# Reading a nanobody interface on a bacterial aldehyde-activating protein

The surface this nanobody covers on its target, a bacterial aldehyde-activating protein, is mostly strands and loops, with charged side chains lying among hydrophobic ones.

Target sequence: MTKRTAACSCGQLHLACNGEPVRISICHCLECQKRTGSIFGAQARYPREQVTIEGDSSQWTRRGDSGESATFHFCPTCGATVYWEPNAMPGFVSVAVGAFADPAFPPPYVSVYEERVHPWALALGELPLERHF

Starting nanobody: DVQLVESGGGLVQPGGSLRLSCAASGFTISNYEMGWFRQAPGKEREFIGAIFGRTDYKFYAISEKGRFTISRDNSKNTLYLQMNSLRPEDTAVYYCAKDRGVGYFLEGSIDYWGQGTLVTVSS

Here is the predicted structure of the unmutated complex.
């Protein structure tokens, strides 16, 4: 059985995630952009029973326009948001893909709220970037 | 055009079994979260269970746990609901639903519904 560890930058808030996630997605909504300070959020959803959580977290609960809400957990020491719990799906935990710090983590296969996308983000490989290794 | 067409409903005796089908067209069902809902006369539509897109992970309402099984046949682009140990209170119109891609299985996240198939559990 596959096992992956997600953690905040300082390591004190960390998750042991067993097996495969049920969904890997990127979300372009403006709230995910604000939360991550990036051009989208990338997350993996796990059944709650596949996840063991250790360390302390600070919490932020956001309520959407339709009344749905999610409780976000971030490290009180280093500020990294590691996981959140969508209240509409209490048997599941969403984990930030970046918190795995693993370039071999499986790619997303769902992209949501693309009406909010930074258009160039859909074609990163086509941008005339200076590339450094 | 997206269409969902349920079939397999009918009259069944208490304790019996029934398999509902939902034939999908206009999209590939393995790319989306799909679910089953039902609506009894005079009641609001209620969630039965769902299947996640590419992972095939299944999730059920607690009240239906153990009696109903969701499956799909990707080669036929068809979703199924196997219902066992049926009771008179299972009498309802059963709907197949496509989640728009958010995967919360709330009515607000559903972008397409089938027209429904009636299941009557009665002797």
């Amino acid at each position: 059985m596959t096992k992956r560890t997600a953690a905040c930058s300082c390591g004190q808030l960390h998750l042991a995630c067993n097996g495969e996630p049920v969904r890997i997605s990127i979300c372009h909504c403006l709230e995910c952009q604000k939360r991550t300070g990036s051009i989208f959020g990338a997350q993996a959803r796990y059944p709650r029973e596949q996840v063991t959580i250790e360390g302390d977290s600070s919490q932020w609960t956001r309520r959407g326009d339709s009344g749905e809400s999610a409780t976000f957990h971030f490290c009180p020491t280093c500020g990294a948001t590691v996981y959140w719990e969508p209240n509409a799906m209490p048997g599941f935990v969403s984990v930030a893909v970046g918190a795995f710090a693993d370039p071999a983590f499986p790619p997303p296969y769902v992209s949501v709220y693309e009406e909010r996308v930074h258009p160039w983000a859909l074609a990163l490989g086509e941008l005339p970037l200076e590339r450094h290794f | 055009d997206v269409q969902l067409v349920e079939s397999g409903g009918g009259l069944v005796q208490p304790g019996g079994s029934l398999r509902l089908s939902c034939a999908a067209s206009g999209f590939t069902i393995s790319n989306y979260e799909m679910g089953w809902f039902r609506q009894a006369p005079g009641k609001e539509r209620e969630f039965i269970g769902a299947i996640f897109g590419r992972t095939d992970y299944k999730f059920y309402a607690i009240s239906e746990k153990g009696r109903f099984t969701i499956s799909r046949d990707n080669s036929k682009n068809t979703l199924y609901l196997q219902m066992n140990s049926l009771r008179p209170e299972d009498t309802a119109v059963y709907y197949c639903a496509k989640d728009r891609g958010v995967g919360y299985f709330l009515e607000g996240s559903i972008d397409y519904w089938g027209q429904g198939t009636l299941v009557t559990v009665s002797s």

Every structure here, and every gain or loss in binding, is a computational estimate rather than a measurement. Numbering runs sequentially along each chain, without an antibody scheme. All substitutions are in the binder, and each variant is built from and compared with the baseline, the best design so far.

## G to M at position 101 and Y to N at position 104

Q: In CDR3, the G101 backbone hydrogen-bonds to target R23, while Y104 rests against target R45, E68, P86 and M89. Does substituting methionine and asparagine, respectively, gain or lose predicted affinity?

A: It loses a great deal, and no reliable binding pose emerges. Either substitution could be responsible.

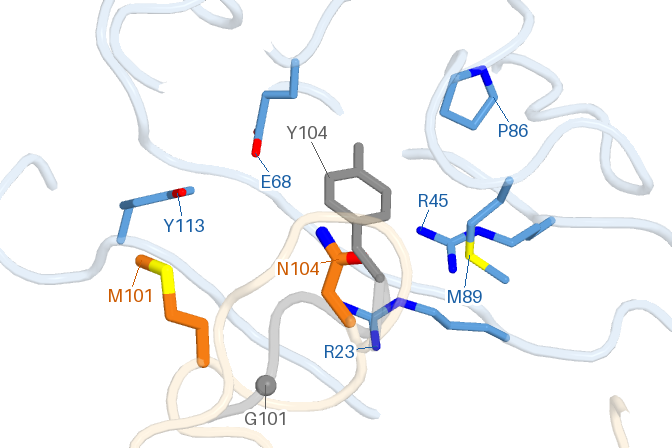
G to M at position 101 and Y to N at position 104 are laid onto the baseline pose near target R23, R45 and M89, with old side chains gray, new ones orange and target residues blue. Dashes in these pictures mark polar contacts in a single prediction; a bond that most other predictions lack is treated as absent in the text.

## F to T at position 52

Q: F52 in CDR2 lies against target V22, R45 and F92. How does threonine affect the computed favourability of binding?

A: It goes down sharply, leaving the pose uncertain. Small, polar threonine probably cannot fill the space the ring occupies.

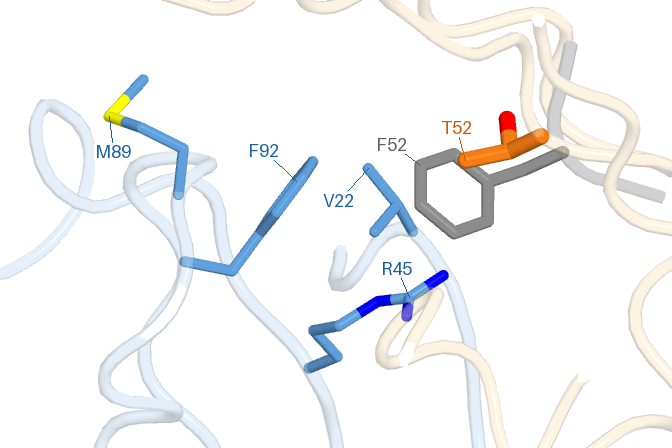
F to T at position 52 is shown with target V22, R45, M89 and F92.

## V to E at position 102

Q: V102 in CDR3 touches target Y113, and its backbone hydrogen-bonds to target R23. How would you characterise the outcome with glutamate?

A: Predicted binding is impaired, with no dependable pose. Despite the target arginines nearby, a charge may be costly to bury here.

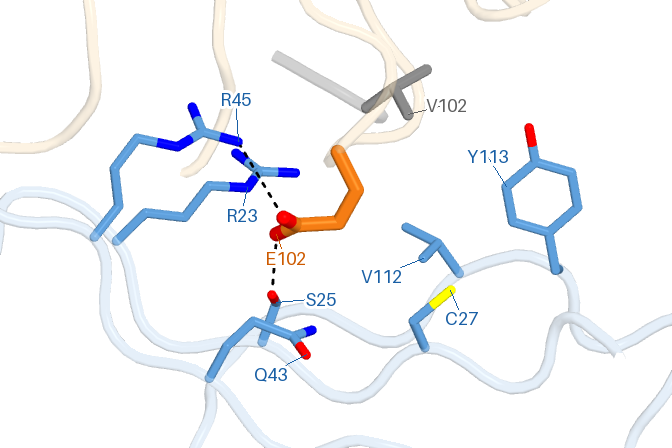
V to E at position 102 is shown with target R23, R45 and Y113.

## R to N at position 54 and F to Y at position 105

Q: R54 in CDR2 leans on target Y109, and F105 in CDR3 on target M89. Is the version with asparagine and tyrosine a better binder?

A: No, it is predicted to be far poorer and cannot be placed with confidence. This pair alone does not tell us which substitution matters.

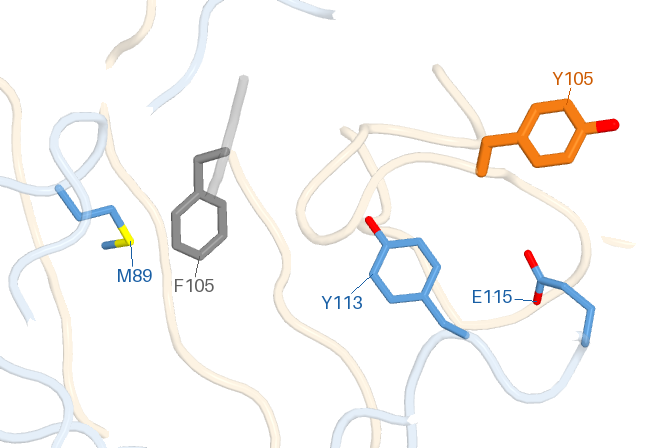
F to Y at position 105 is laid onto the baseline pose near target M89, Y113 and E115.

## F to Y at position 105

Q: Now only F105, which contacts target M89, becomes tyrosine. Does this variant gain or lose affinity?

A: Predicted affinity falls steeply, again without a settled pose. The added hydroxyl may be crowded or lack a partner. It suffices to explain the previous loss, so the effect of asparagine at position 54 stays unknown.

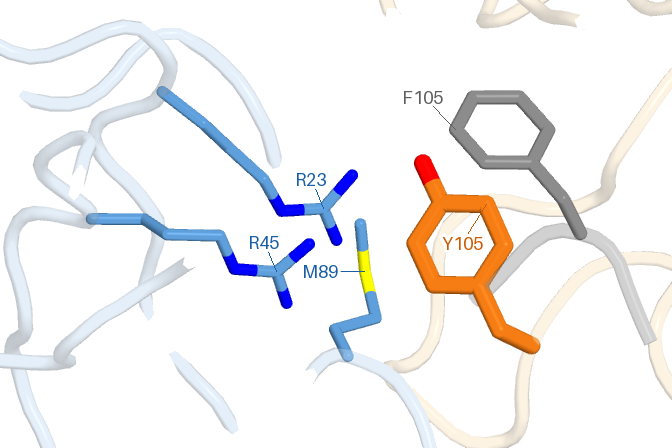
F to Y at position 105 is laid onto the baseline pose near target R23, R45 and M89.

## Y to W at position 57

Q: Y57 in CDR2 nestles against target V22, P47 and F92 and hydrogen-bonds to target E49. What does tryptophan do to the modelled favourability of binding?

A: It drops greatly, and the pose is unresolved. Tryptophan is bulkier and lacks the hydroxyl, so it probably disturbs both the packing and the hydrogen bond.

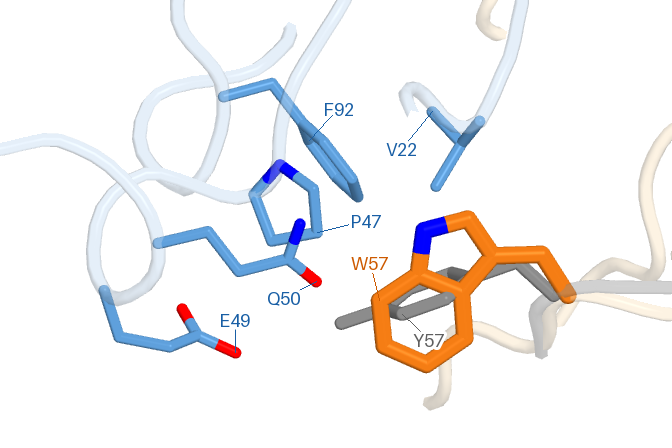
Y to W at position 57 is laid onto the baseline pose near target V22, P47, E49 and F92.

## V to H at position 102

Q: Histidine replaces V102, the neighbour of target R23 and Y113. How would you describe the outcome?

A: Predicted binding is severely impaired, with no trustworthy pose. Taken with the glutamate result, this suggests that larger, polar side chains fit poorly here.

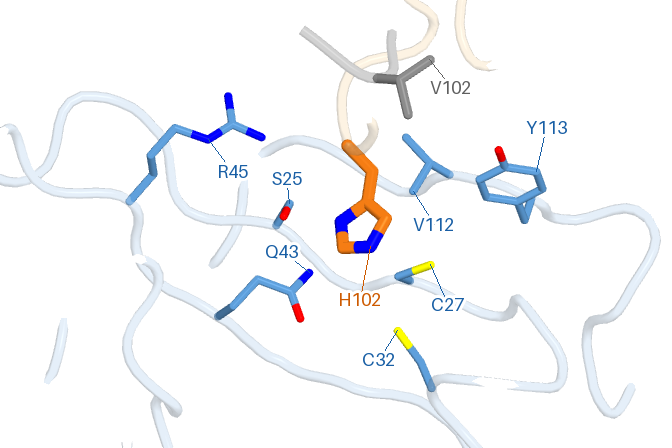
V to H at position 102 is shown with target R45, V112 and Y113.

## Y to D at position 104

Q: Y104 spans target R45, E68, P86 and M89. Does aspartate make a better binder than the baseline?

A: No, the prediction is much poorer and gives no clear pose. Aspartate likely sacrifices hydrophobic contact while bringing a negative charge near target E68.

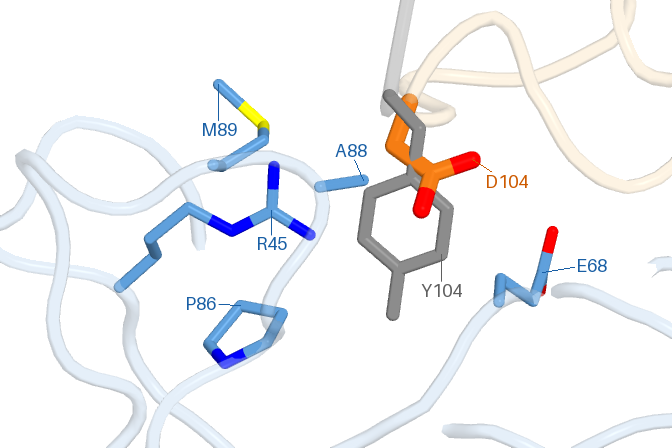
Y to D at position 104 is laid onto the baseline pose near target R45, E68, P86 and M89.

## V to L at position 102 and Y to D at position 104

Q: Leucine replaces V102 beside target Y113, while aspartate again replaces Y104 beside target E68 and M89. Is affinity gained or lost?

A: Much predicted affinity is lost, and the placement is uncertain. Aspartate alone already causes a large drop, so we learn little about leucine.

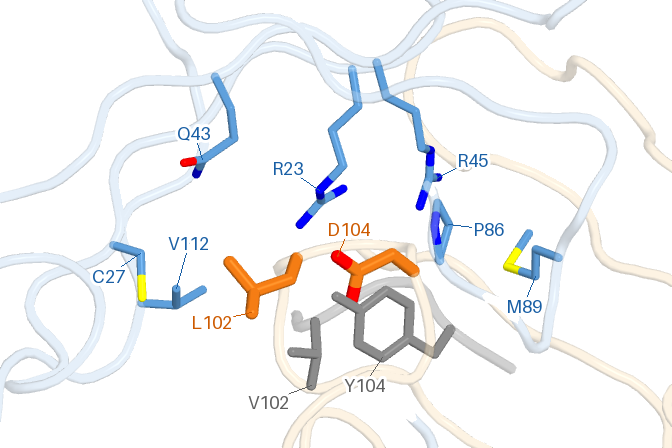
V to L at position 102 and Y to D at position 104 are shown with target R23, R45, P86 and M89.

## G to F at position 53

Q: G53 in CDR2 makes no consistent contact with the target. How does phenylalanine affect the computed favourability of binding?

A: It goes up, and this variant becomes the baseline. The new ring settles against target Y109 and V110, probably burying hydrophobic surface that glycine cannot reach.

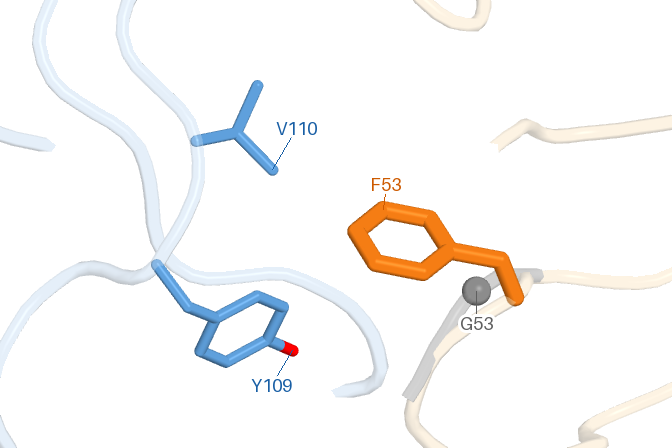
G to F at position 53 is shown with target Y109 and V110.

## G to A at position 103

Q: The backbone of G103 in CDR3 hydrogen-bonds to target R45. How would you characterise the outcome with alanine?

A: Modelled binding is heavily impaired, and no firm pose appears. Even a methyl group may crowd this spot, or the loop may need backbone angles that suit only glycine.

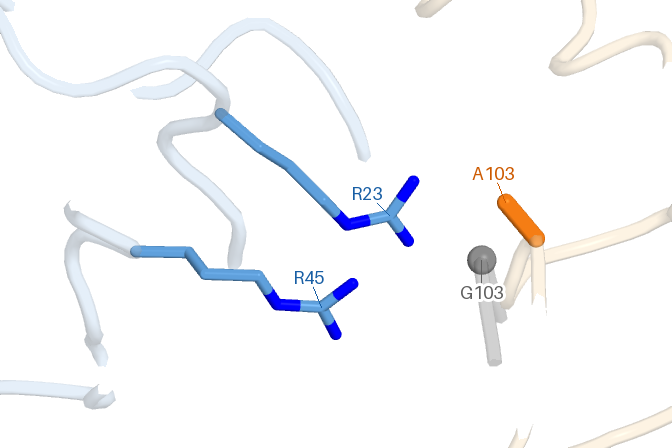
G to A at position 103 is laid onto the baseline pose near target R23 and R45.

## G to D at position 108

Q: G108 in CDR3 only grazes target S66. Is the aspartate version a better binder?

A: No, it is predicted to be poorer. D108 makes the same faint contact, while a backbone hydrogen bond in the baseline, between binder V102 and target R45, disappears. The substitution may shift the loop.

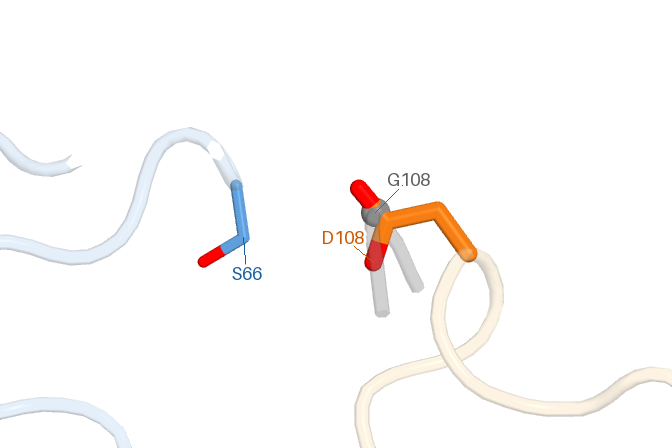
G to D at position 108 is shown with target S66.

## F to E at position 52

Q: In the current baseline, F52 contacts target V22, R23, R45 and F92. Does glutamate gain or lose affinity?

A: The predicted loss is large, with no convincing pose. As with threonine, the missing ring is the likely cause, and the nearby arginines apparently offer too little compensation.

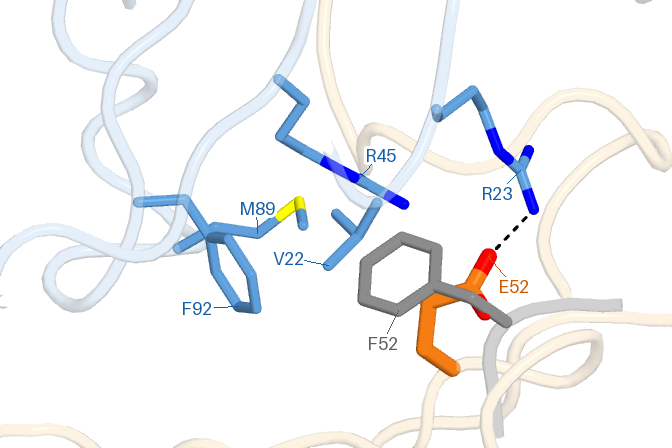
F to E at position 52 is shown with target V22, R23, R45 and F92.

## L to T at position 106

Q: L106 in CDR3 sits against target E68 and A88. What does threonine do to the modelled favourability of binding?

A: It rises, and T106 joins F53 in the baseline. Threonine gives up target A88 but still touches E68 and now hydrogen-bonds to it. A hydroxyl plausibly suits that carboxylate better than leucine's hydrocarbon does.

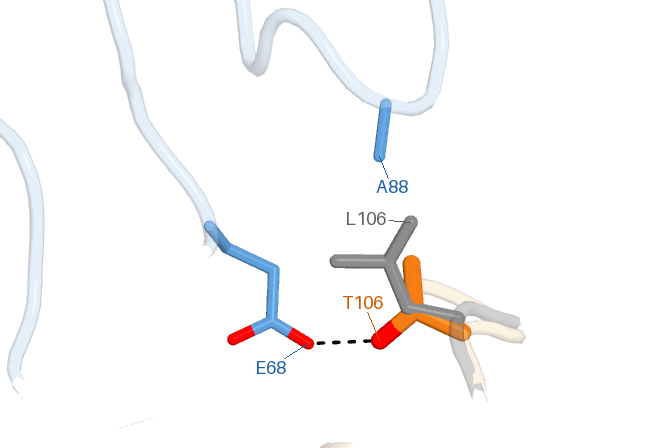
L to T at position 106 is shown with target E68 and A88.

## S to R at position 109

Q: Binder S109 in CDR3 lightly brushes target E68. How would you describe the outcome with arginine?

A: Predicted binding is greatly impaired, and the pose is in doubt. So faint an original contact does not explain this, though arginine's bulk might disrupt the loop.

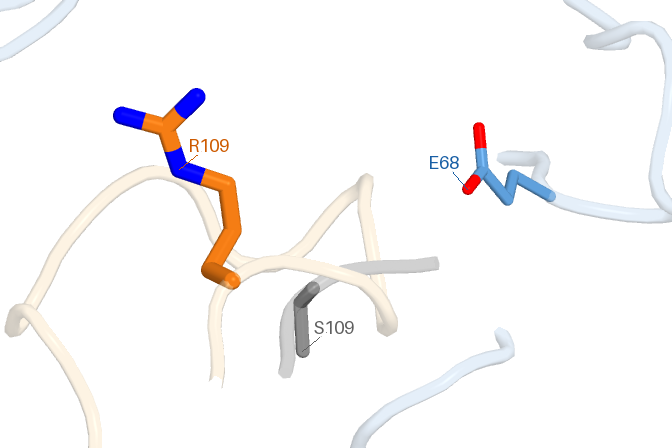
S to R at position 109 is shown with target E68.

## F to W at position 59 and Y to L at position 104

Q: F59 in CDR2 meets target M89 and F92, and Y104 now touches target R45, E68 and P86. Do tryptophan and leucine, respectively, make a better binder?

A: Yes, it is predicted to be better, and both enter the baseline. W59 keeps the same partners, while L104 contacts target E68 and M89. Elsewhere, binder V102 loses its backbone hydrogen bond to target R45 and its contact with target V112, and binder F105 leaves target M89. The larger ring or a better-fitting leucine may outweigh these losses, but neither is tested alone.

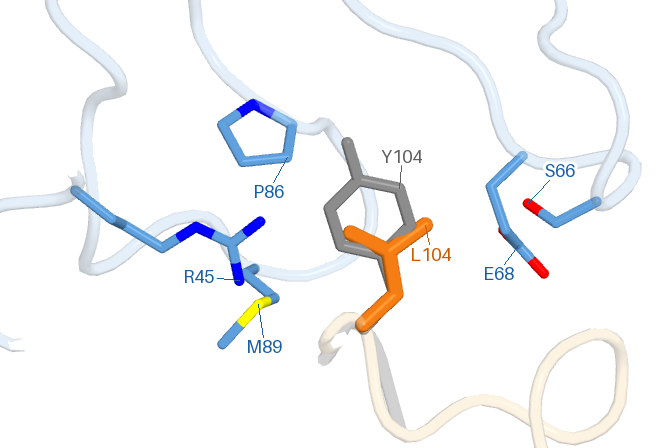
Y to L at position 104 is shown with target R45, E68, P86 and M89.

## G to V at position 101

Q: Valine replaces G101, whose backbone hydrogen-bonds to target R23. Does the variant gain or lose affinity?

A: Computed affinity falls far below the baseline's, with no reliable pose. A branched side chain may distort the loop, which would also fit the earlier methionine-containing variant.

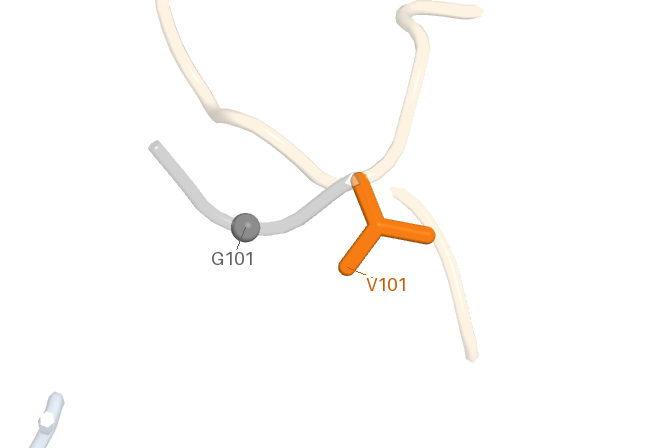
V replaces G at position 101 in this close-up, with no target residue near enough to draw.

## What this target wants from a binder

The best design carries G to F at position 53, F to W at position 59, Y to L at position 104 and L to T at position 106. It is predicted to bind far better than the start, with a confidently modelled interface.

Final nanobody: DVQLVESGGGLVQPGGSLRLSCAASGFTISNYEMGWFRQAPGKEREFIGAIFFRTDYKWYAISEKGRFTISRDNSKNTLYLQMNSLRPEDTAVYYCAKDRGVGLFTEGSIDYWGQGTLVTVSS

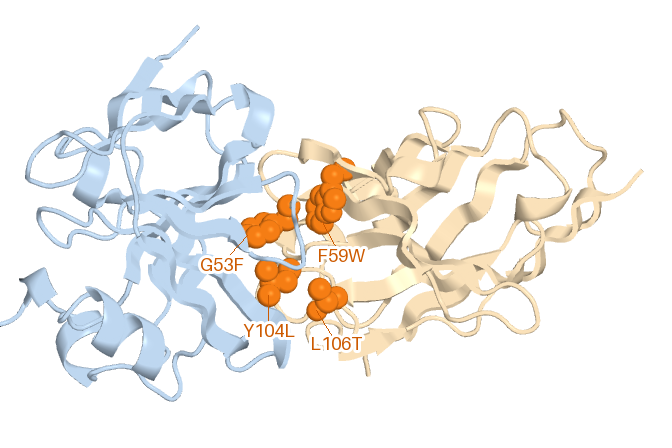
The whole final complex shows the target in pale blue, the binder in pale orange and the substituted side chains as orange spheres.

In CDR2, the predictions favour aromatic side chains. F52, Y57 and W59 cover the target patch around V22, M89 and F92, while F53 reaches target Y109 and V110. Polar contacts accompany this packing: Y57 hydrogen-bonds to target E49, T55 hydrogen-bonds to the backbone of target V22, and E33 in CDR1 forms a salt bridge with target R23, although positions 33 and 55 are never varied.

In CDR3, they favour a compact G101, V102 and G103, whose backbone engages target R23 and R45. Beyond these, they favour a side chain with hydrophobic surface at position 104, phenylalanine over tyrosine at 105, and a small hydrogen-bond donor at 106, facing target E68.

The predictions argue against removing the ring at binder position 52, enlarging it at 57, adding side chains at 101 or 103, and placing larger polar residues at 102. They also disfavour aspartate at 104 or 108 and arginine at 109. No variant that introduces a charged side chain improves predicted binding, even where the target offers an opposite charge nearby.